Side-chain substitutions in a minibinder against cyanate hydratase

The target is cyanate hydratase from Tylenchina, and the sequence used may represent just one domain of the protein.

Target sequence: MTREEVTEKIRVGKVRNGLSWVSIAEKIGKSPEWTTAACLGQFPFSKEEAEKLGELFNLTNEDVAWLQVIPYRNVKHTVPEDPTLYRLHE

The starting design is a helical minibinder of 93 residues: SKDEEIKQALEHMRNNIRDIIEELRERLKKKGGKNSPKEIKEDEEFVDDFKEILDLFKNDKDLPEEFKPQVKEIEPLYEELVELVKKLKALAS

Predicted starting complex, target first:
Amino acid sequence: MTREEVTEKIRVGKVRNGLSWVSIAEKIGKSPEWTTAACLGQFPFSKEEAEKLGELFNLTNEDVAWLQVIPYRNVKHTVPEDPTLYRLHE
Amino acid sequence: SKDEEIKQALEHMRNNIRDIIEELRERLKKKGGKNSPKEIKEDEEFVDDFKEILDLFKNDKDLPEEFKPQVKEIEPLYEELVELVKKLKALAS
């Protein structure tokens, strides 16, 4: 089981249940833009957010744990940590 | 805050799409027509996912004005991403 497999469960569940990203965002208390990005693997969810998604999409406890992790393909580039634009993570 | 969430998402999207574009350019140069069907499928999924997120930003009538230039900056990057994936797919067939 990987974080990407859980993302696919959310994609399928959204379509099957006719849900909008706005309605999902309301469930977890975040903006629609952030929610969509995070659901598609751009950000980890908090435990509370992941649990609400687990209820909404009937996810397992393992799935909920994976929602709290960032997929590796989306983690390798971050904003600079130094205001002078020095890059520390390369 | 809602504005910080939006800022975070935009900055991540911009950095991520630039990173993927560089990856795809490298794959065009090094692999030519040797990209696997799995790699192409992953590229197409990224394109589709990115468009879904980008469309939310573009259609958000309440998006703070300070973020609109960043959305406009990303639009041509998305067009380049789509063209790169088309080239990789054509070479893989």

All structures and binding outcomes described here are computed predictions, not measurements.

Two binder helices lie against the target. On helix 1, E5 forms a salt bridge with target K30 and hydrogen bonds to target S31, while Q8, A9 and H12 cover the target patch of W34, Q42 and F43. Farther along, binder N16 hydrogen bonds to target Q42 and N74. On helix 2, D43, D49 and E52 pair with target R73, R11 and K14, respectively, and binder I53, L56 and F57 rest on a surface formed by target W21, E33, T36, A37 and L40. Each variant is made from the best design so far, called the parent, and compared with it.

1. The first variant combines Q8M, D49W and E52M, and it scores far below the parent. In the parent, binder Q8 hydrogen bonds to target W34, and binder D49 and E52 form salt bridges with target R11 and K14. The variant cannot be placed reliably on the target. Exchanging these polar partners for hydrophobic side chains probably spoils the chemical match, although no single substitution can be blamed. The starting design remains the parent.

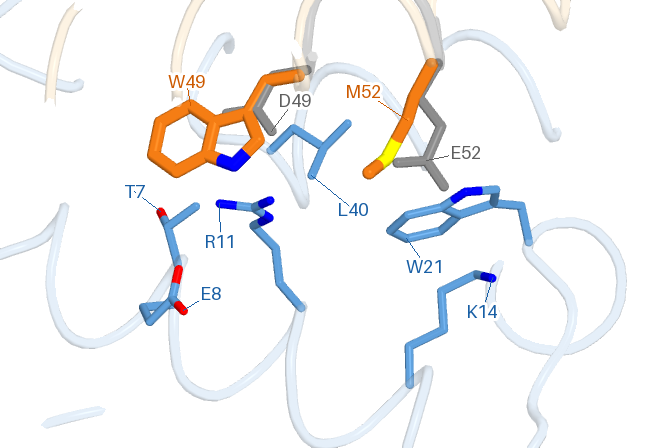
D49W and E52M near target R11, K14, W21 and L40, with old side chains in gray, new ones in orange and target residues in blue. Each close-up shows one of several predicted models, with close polar atoms joined by dashes; a bond that most other predictions lack is treated as absent in the text.

2. N16T, on helix 1, is predicted to be harmless but brings no gain. Asparagine hydrogen bonds to target Q42 and N74, whereas the shorter threonine only grazes target Q42 and H77. Losing those bonds at no evident cost suggests that they contribute little, perhaps because water can satisfy the same groups. The parent keeps N16.

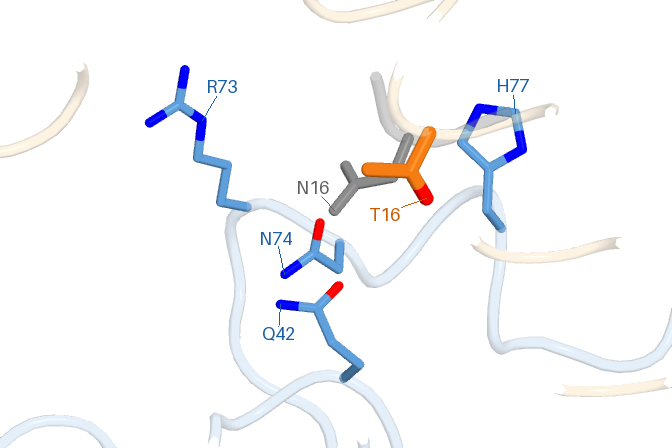
N16T beside target Q42, R73, N74 and H77.

3. With I6H on helix 1, the variant comes out ahead in the prediction. Isoleucine and histidine both make only glancing contact with target S31 and E33. Elsewhere, binder A9 loses its packing against target F43, and binder D60 no longer presses on target E33. Easing the contact between those two acids could help, but the contacts offer no clear explanation. H6 is carried forward.

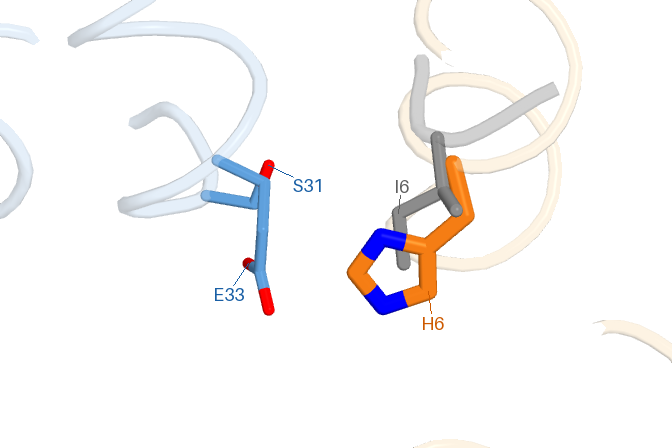
I6H next to target S31 and E33.

4. The predicted effect of N16F is negative. The phenylalanine ring lies against target Q42, replacing the asparagine's hydrogen bonds to target Q42 and N74. Since threonine gives up those bonds without penalty, the likelier problem is a bulky, rigid aromatic ring in polar surroundings. The substitution is dropped.

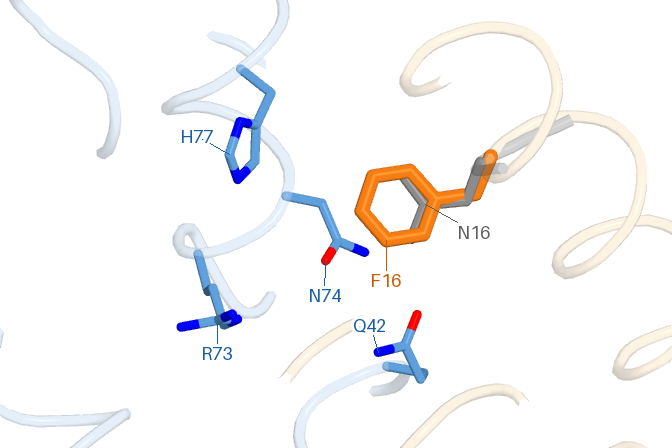
N16F among target Q42, R73, N74 and H77.

5. D43E, on helix 2, scores about level with the parent. In this parent, binder D43 only just reaches target R73, and glutamate, longer by a methylene group, makes a salt bridge with it. An exposed ion pair often gains little over the separately hydrated charges, which may be the case here. D43 stays.

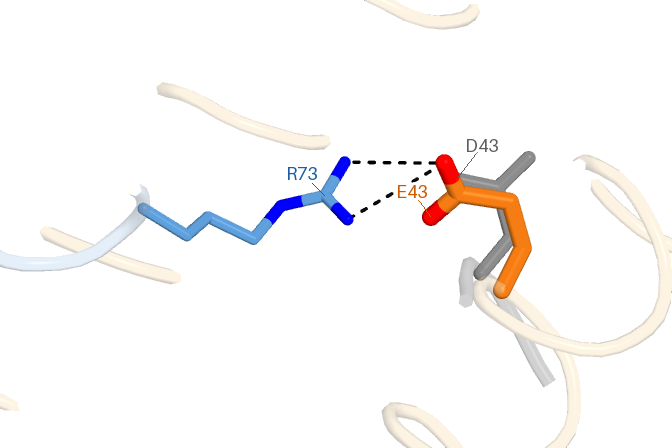
D43E and target R73.

6. E52R is predicted to be very harmful. The parent's glutamate on helix 2 lies against target W21 and hydrogen bonds to it; with arginine, no dependable binding arrangement emerges. Arginine cannot accept a hydrogen bond from the indole NH, and it would bring positive charge near target K14 and R11. Either effect could contribute, and the parent retains E52.

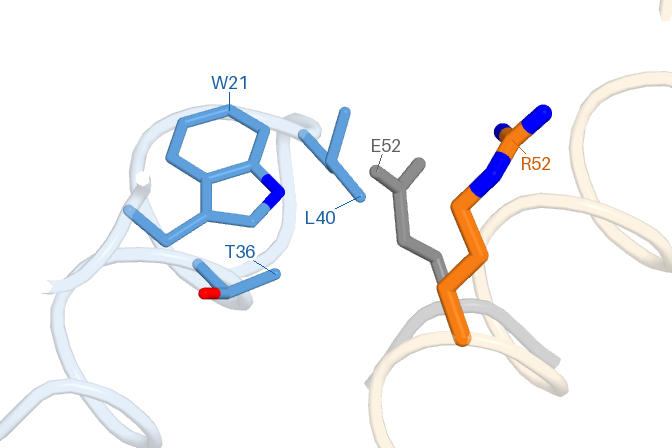
E52R with target W21, T36 and L40.

7. N16L leaves the prediction essentially unchanged. Leucine gives up the hydrogen bonds to target Q42 and N74 and merely brushes target Q42 and R73. Like threonine, it suggests that the asparagine's bonds are dispensable. It also argues that hydrophobicity alone does not account for the result with phenylalanine. Leucine is not adopted.

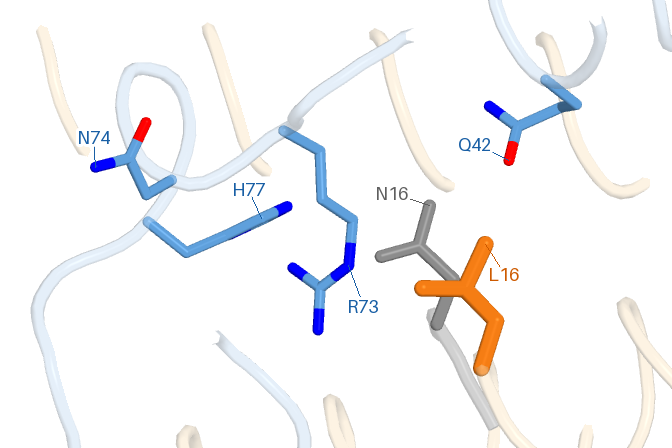
N16L near target Q42, R73, N74 and H77.

8. The F57L variant is far inferior by the score. Binder F57, toward the end of helix 2, rests against target E33, and with leucine the binder's position becomes uncertain. Both side chains are hydrophobic, so the size and flat shape of the ring probably matter. It may cover the aliphatic part of the glutamate or brace the binder's own helices. F57 is kept.

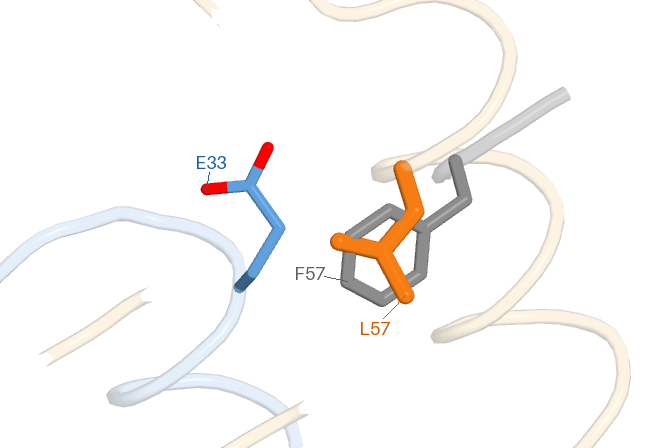
F57L beside target E33.

9. H6M comes out behind in the prediction. Methionine, like histidine, makes only light contact with target S31 and E33. Binder A9 regains its packing against target F43, and binder D60 against target E33, reversing the changes seen with I6H. Both hydrophobic residues at position 6 thus share a pattern, which suggests that histidine acts indirectly, through how the binder settles on the target. H6 remains.

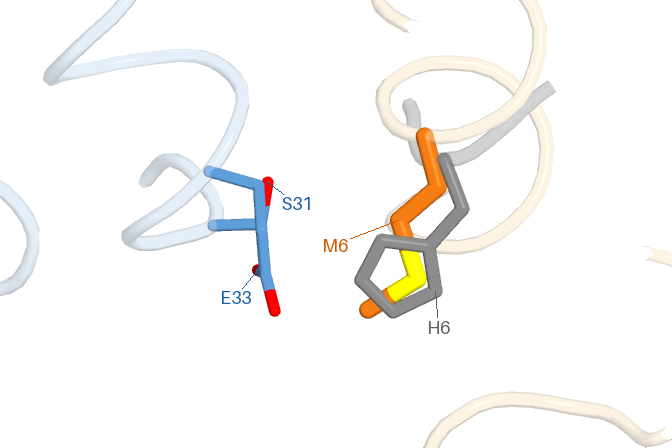
H6M with target S31 and E33.

10. N16R scores above the parent. Arginine gives up the hydrogen bond to target Q42, keeps one to target N74 and reaches the backbone of target R73. Binder F50 also comes to rest against target Q42. A long hydrogen-bond donor can reach a backbone carbonyl that is apparently unavailable to the other residues tried here, which may explain the gain despite the positive charge on target R73. This variant becomes the parent.

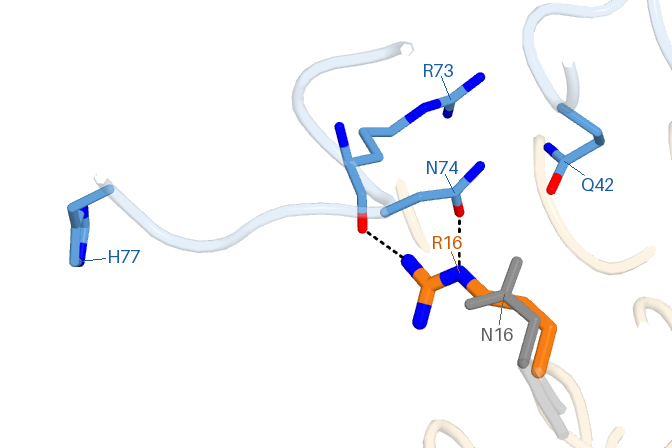
N16R alongside target Q42, R73, N74 and H77.

11. Together, E5N, Q8W and F46Q have a strongly negative predicted effect. Binder N5 still lies against target W34 but lacks the glutamate's salt bridge to target K30 and hydrogen bonds to target S31. Binder W8 loses the hydrogen bond to target W34 and only skims target F43 and E81. Binder Q46 grazes target R73 and N74, where phenylalanine packs against R73, and binder L56 loses its packing with target W21. The lost polar network on helix 1 is a plausible cause, but the effects cannot be separated. None of the three is kept.

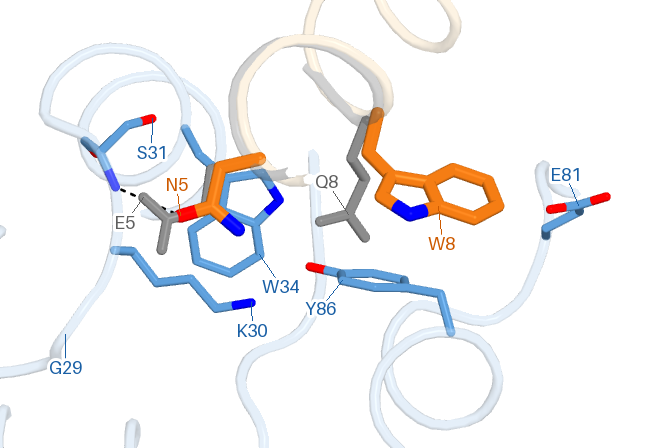
E5N and Q8W near target K30, S31, W34 and E81, with the old binder laid onto the new pose.

12. E5R, made alone, scores far below the parent. Binder E5 fits against target K30, S31 and W34, pairing with the lysine and hydrogen bonding to both the side chain and the backbone of the serine. The arginine variant has no trustworthy placement. A positive donor is probably a poor match for a site that offers a positive charge and donors of its own. The parent keeps E5.

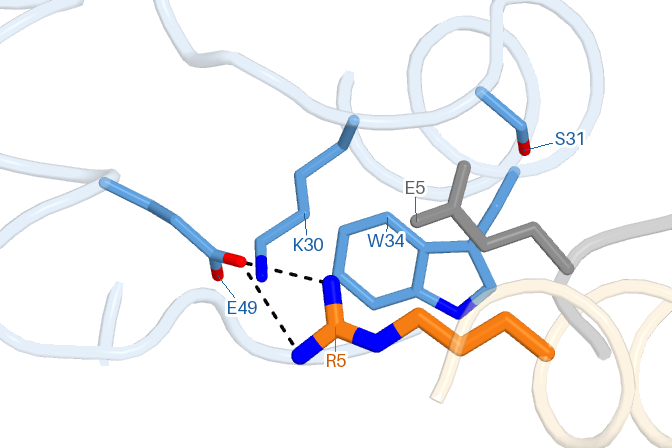
E5R among target K30, S31, W34 and E49.

13. The combination of F46Y, E52M and I53P on helix 2 comes out far behind in the prediction. Binder Y46 preserves the packing against target R73. Binder M52 lies against target W21 and L40 but loses the hydrogen bond to W21, and binder P53 meets target T36 as well as A37, the isoleucine's partner. Binder L56 loses its packing with target W21. Proline lacks a backbone NH and may distort the helix, though this variant does not isolate its effect. The parent is unchanged.

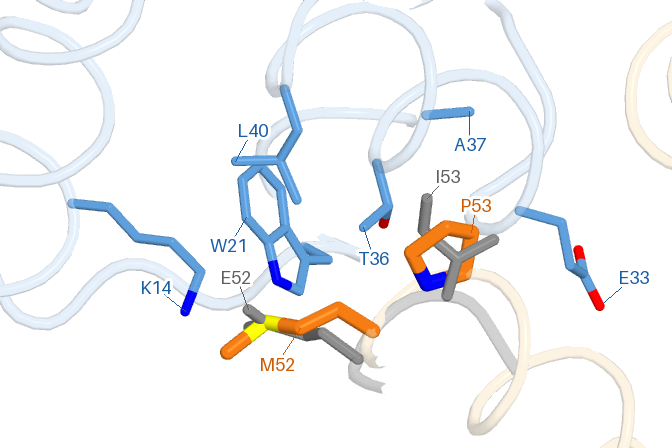
I53P and E52M facing target W21, T36, A37 and L40.

14. A9V, on helix 1, is predicted to be helpful. The parent's alanine scarcely reaches target F43, whereas valine packs against both target W34 and F43. Its added methyl groups appear to fill space beside these aromatic rings and bury more nonpolar surface. V9 is carried forward.

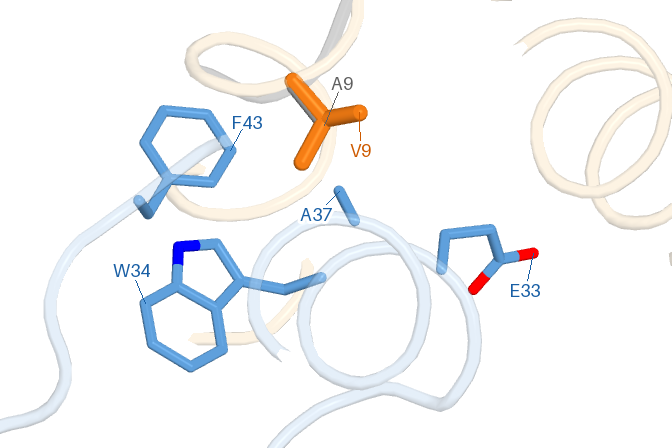
A9V near target E33, W34, A37 and F43, with the old binder laid onto the new pose.

15. The predicted effect of K2V is neutral. At the start of helix 1, the parent's lysine lightly touches target K30 and S31, and valine retains only a faint contact with S31. Removing a positive charge near the target lysine brings no evident benefit, probably because the position is peripheral. K2 stays.

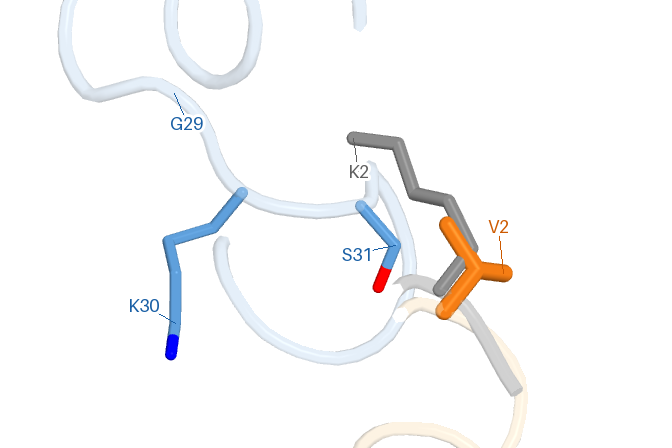
K2V beside target G29, K30 and S31.

16. L91M, on helix 3, scores about the same as the parent. Neither leucine nor methionine makes lasting contact with the target. Binder R16 loses its hydrogen bond to target N74, which hints that this particular bond is not essential. The parent retains L91.

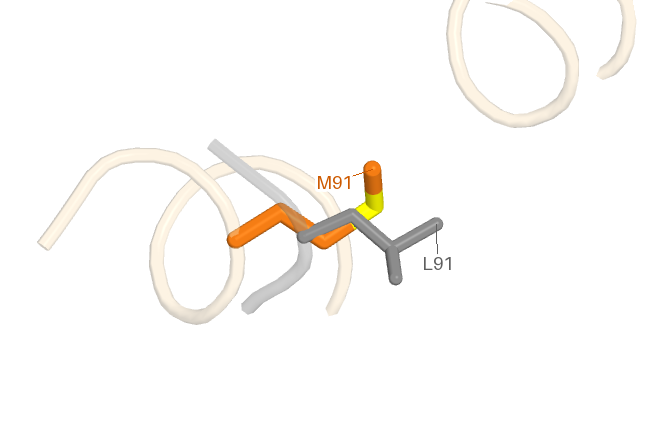
L91M, with no target residue close enough to be drawn.

17. A variant with E45Q, I74V and E83A is superior by the score. On helix 2, binder E45 forms a salt bridge with target R73, whereas the neutral Q45 lies against target R11 instead. Binder positions 74 and 83, on helix 3, have no persistent target contact before or after, and binder E52 loses its packing against target W21. Position 45 is the only one of the three at the interface, but the others could act through the binder's fold, so the credit belongs to the set. All three are carried forward.

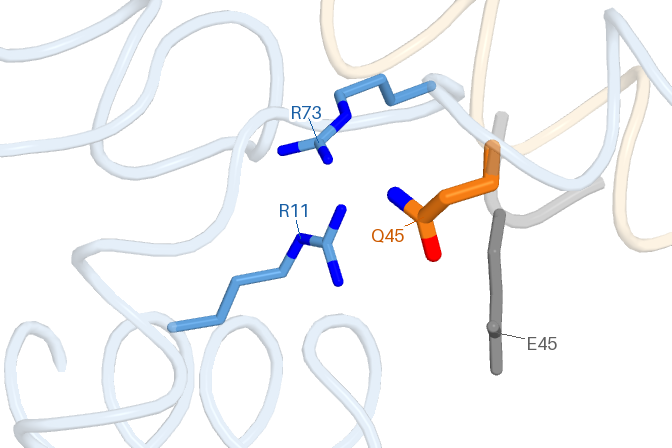
E45Q with target R11 and R73.

18. F46I is predicted to be harmless, with no advantage over the parent. In this background, neither residue at binder position 46 holds a contact with the target. Binder H6 gains packing against target E33, and binder E52 regains it against target W21, showing that added contacts need not improve a prediction. F46 is retained.

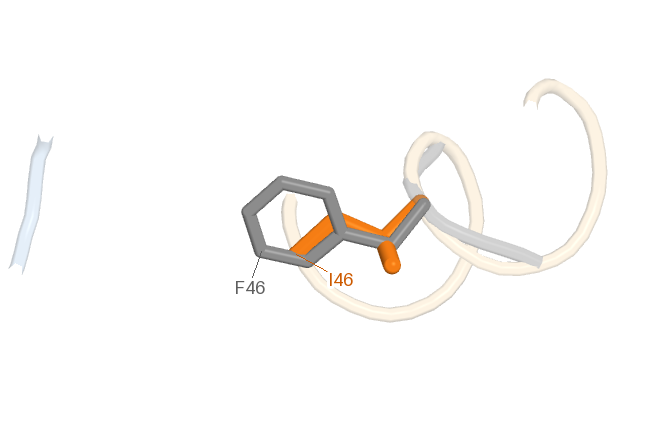
F46I, with the old binder laid onto the new pose and no target residue near enough to be drawn.

The best design overall is variant 17, which carries I6H, A9V, N16R, E45Q, I74V and E83A. It scores far above the starting design, and its interface is predicted with confidence.

Final sequence: SKDEEHKQVLEHMRNRIRDIIEELRERLKKKGGKNSPKEIKEDEQFVDDFKEILDLFKNDKDLPEEFKPQVKEVEPLYEELVALVKKLKALAS

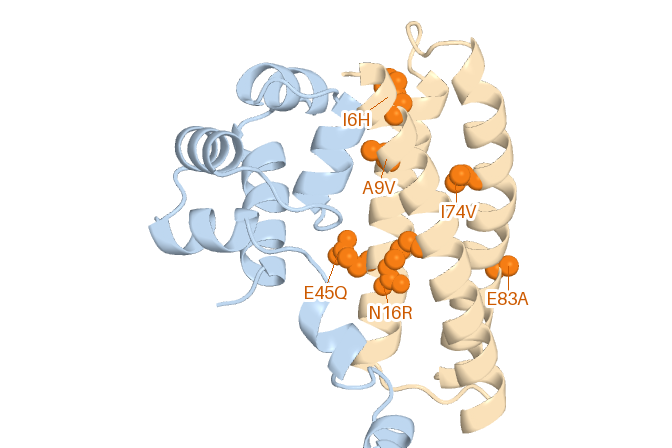
The whole final complex, with the target in pale blue, the binder in pale orange and side chains that differ from the start as orange spheres.

On binder helix 1, the predictions favor a glutamate at position 5 to engage target K30 and S31, and a compact hydrophobic residue such as valine at position 9 against target W34 and F43. Binder Q8 and H12 complete this patch by hydrogen bonding to target W34 and Q42, respectively, although neither is tested alone. Histidine is preferred at binder position 6 and arginine at position 16. Neither holds a firm contact in the final model, so the reasons for these preferences are less certain.

On helix 2, the favored design places D49 and Q45 against target R11, with a hydrogen-bond acceptor, E52, at target W21. Binder F50 covers target Q42, hydrophobic I53 and L56 meet the target surface around W21, T36 and A37, and the aromatic ring of binder F57 lies on target E33. Helix 3 makes no steady contact with the target.

The predictions disfavor charge reversal at binder positions 5 and 52, leucine in place of F57, phenylalanine at 16 and methionine at 6. On the less direct evidence of combined substitutions, they also argue against replacing the polar interface residues with hydrophobic ones or putting proline within helix 2. They favor a binder that keeps acidic side chains facing target K30, R11 and W21 while fitting closely against target W34 and F43.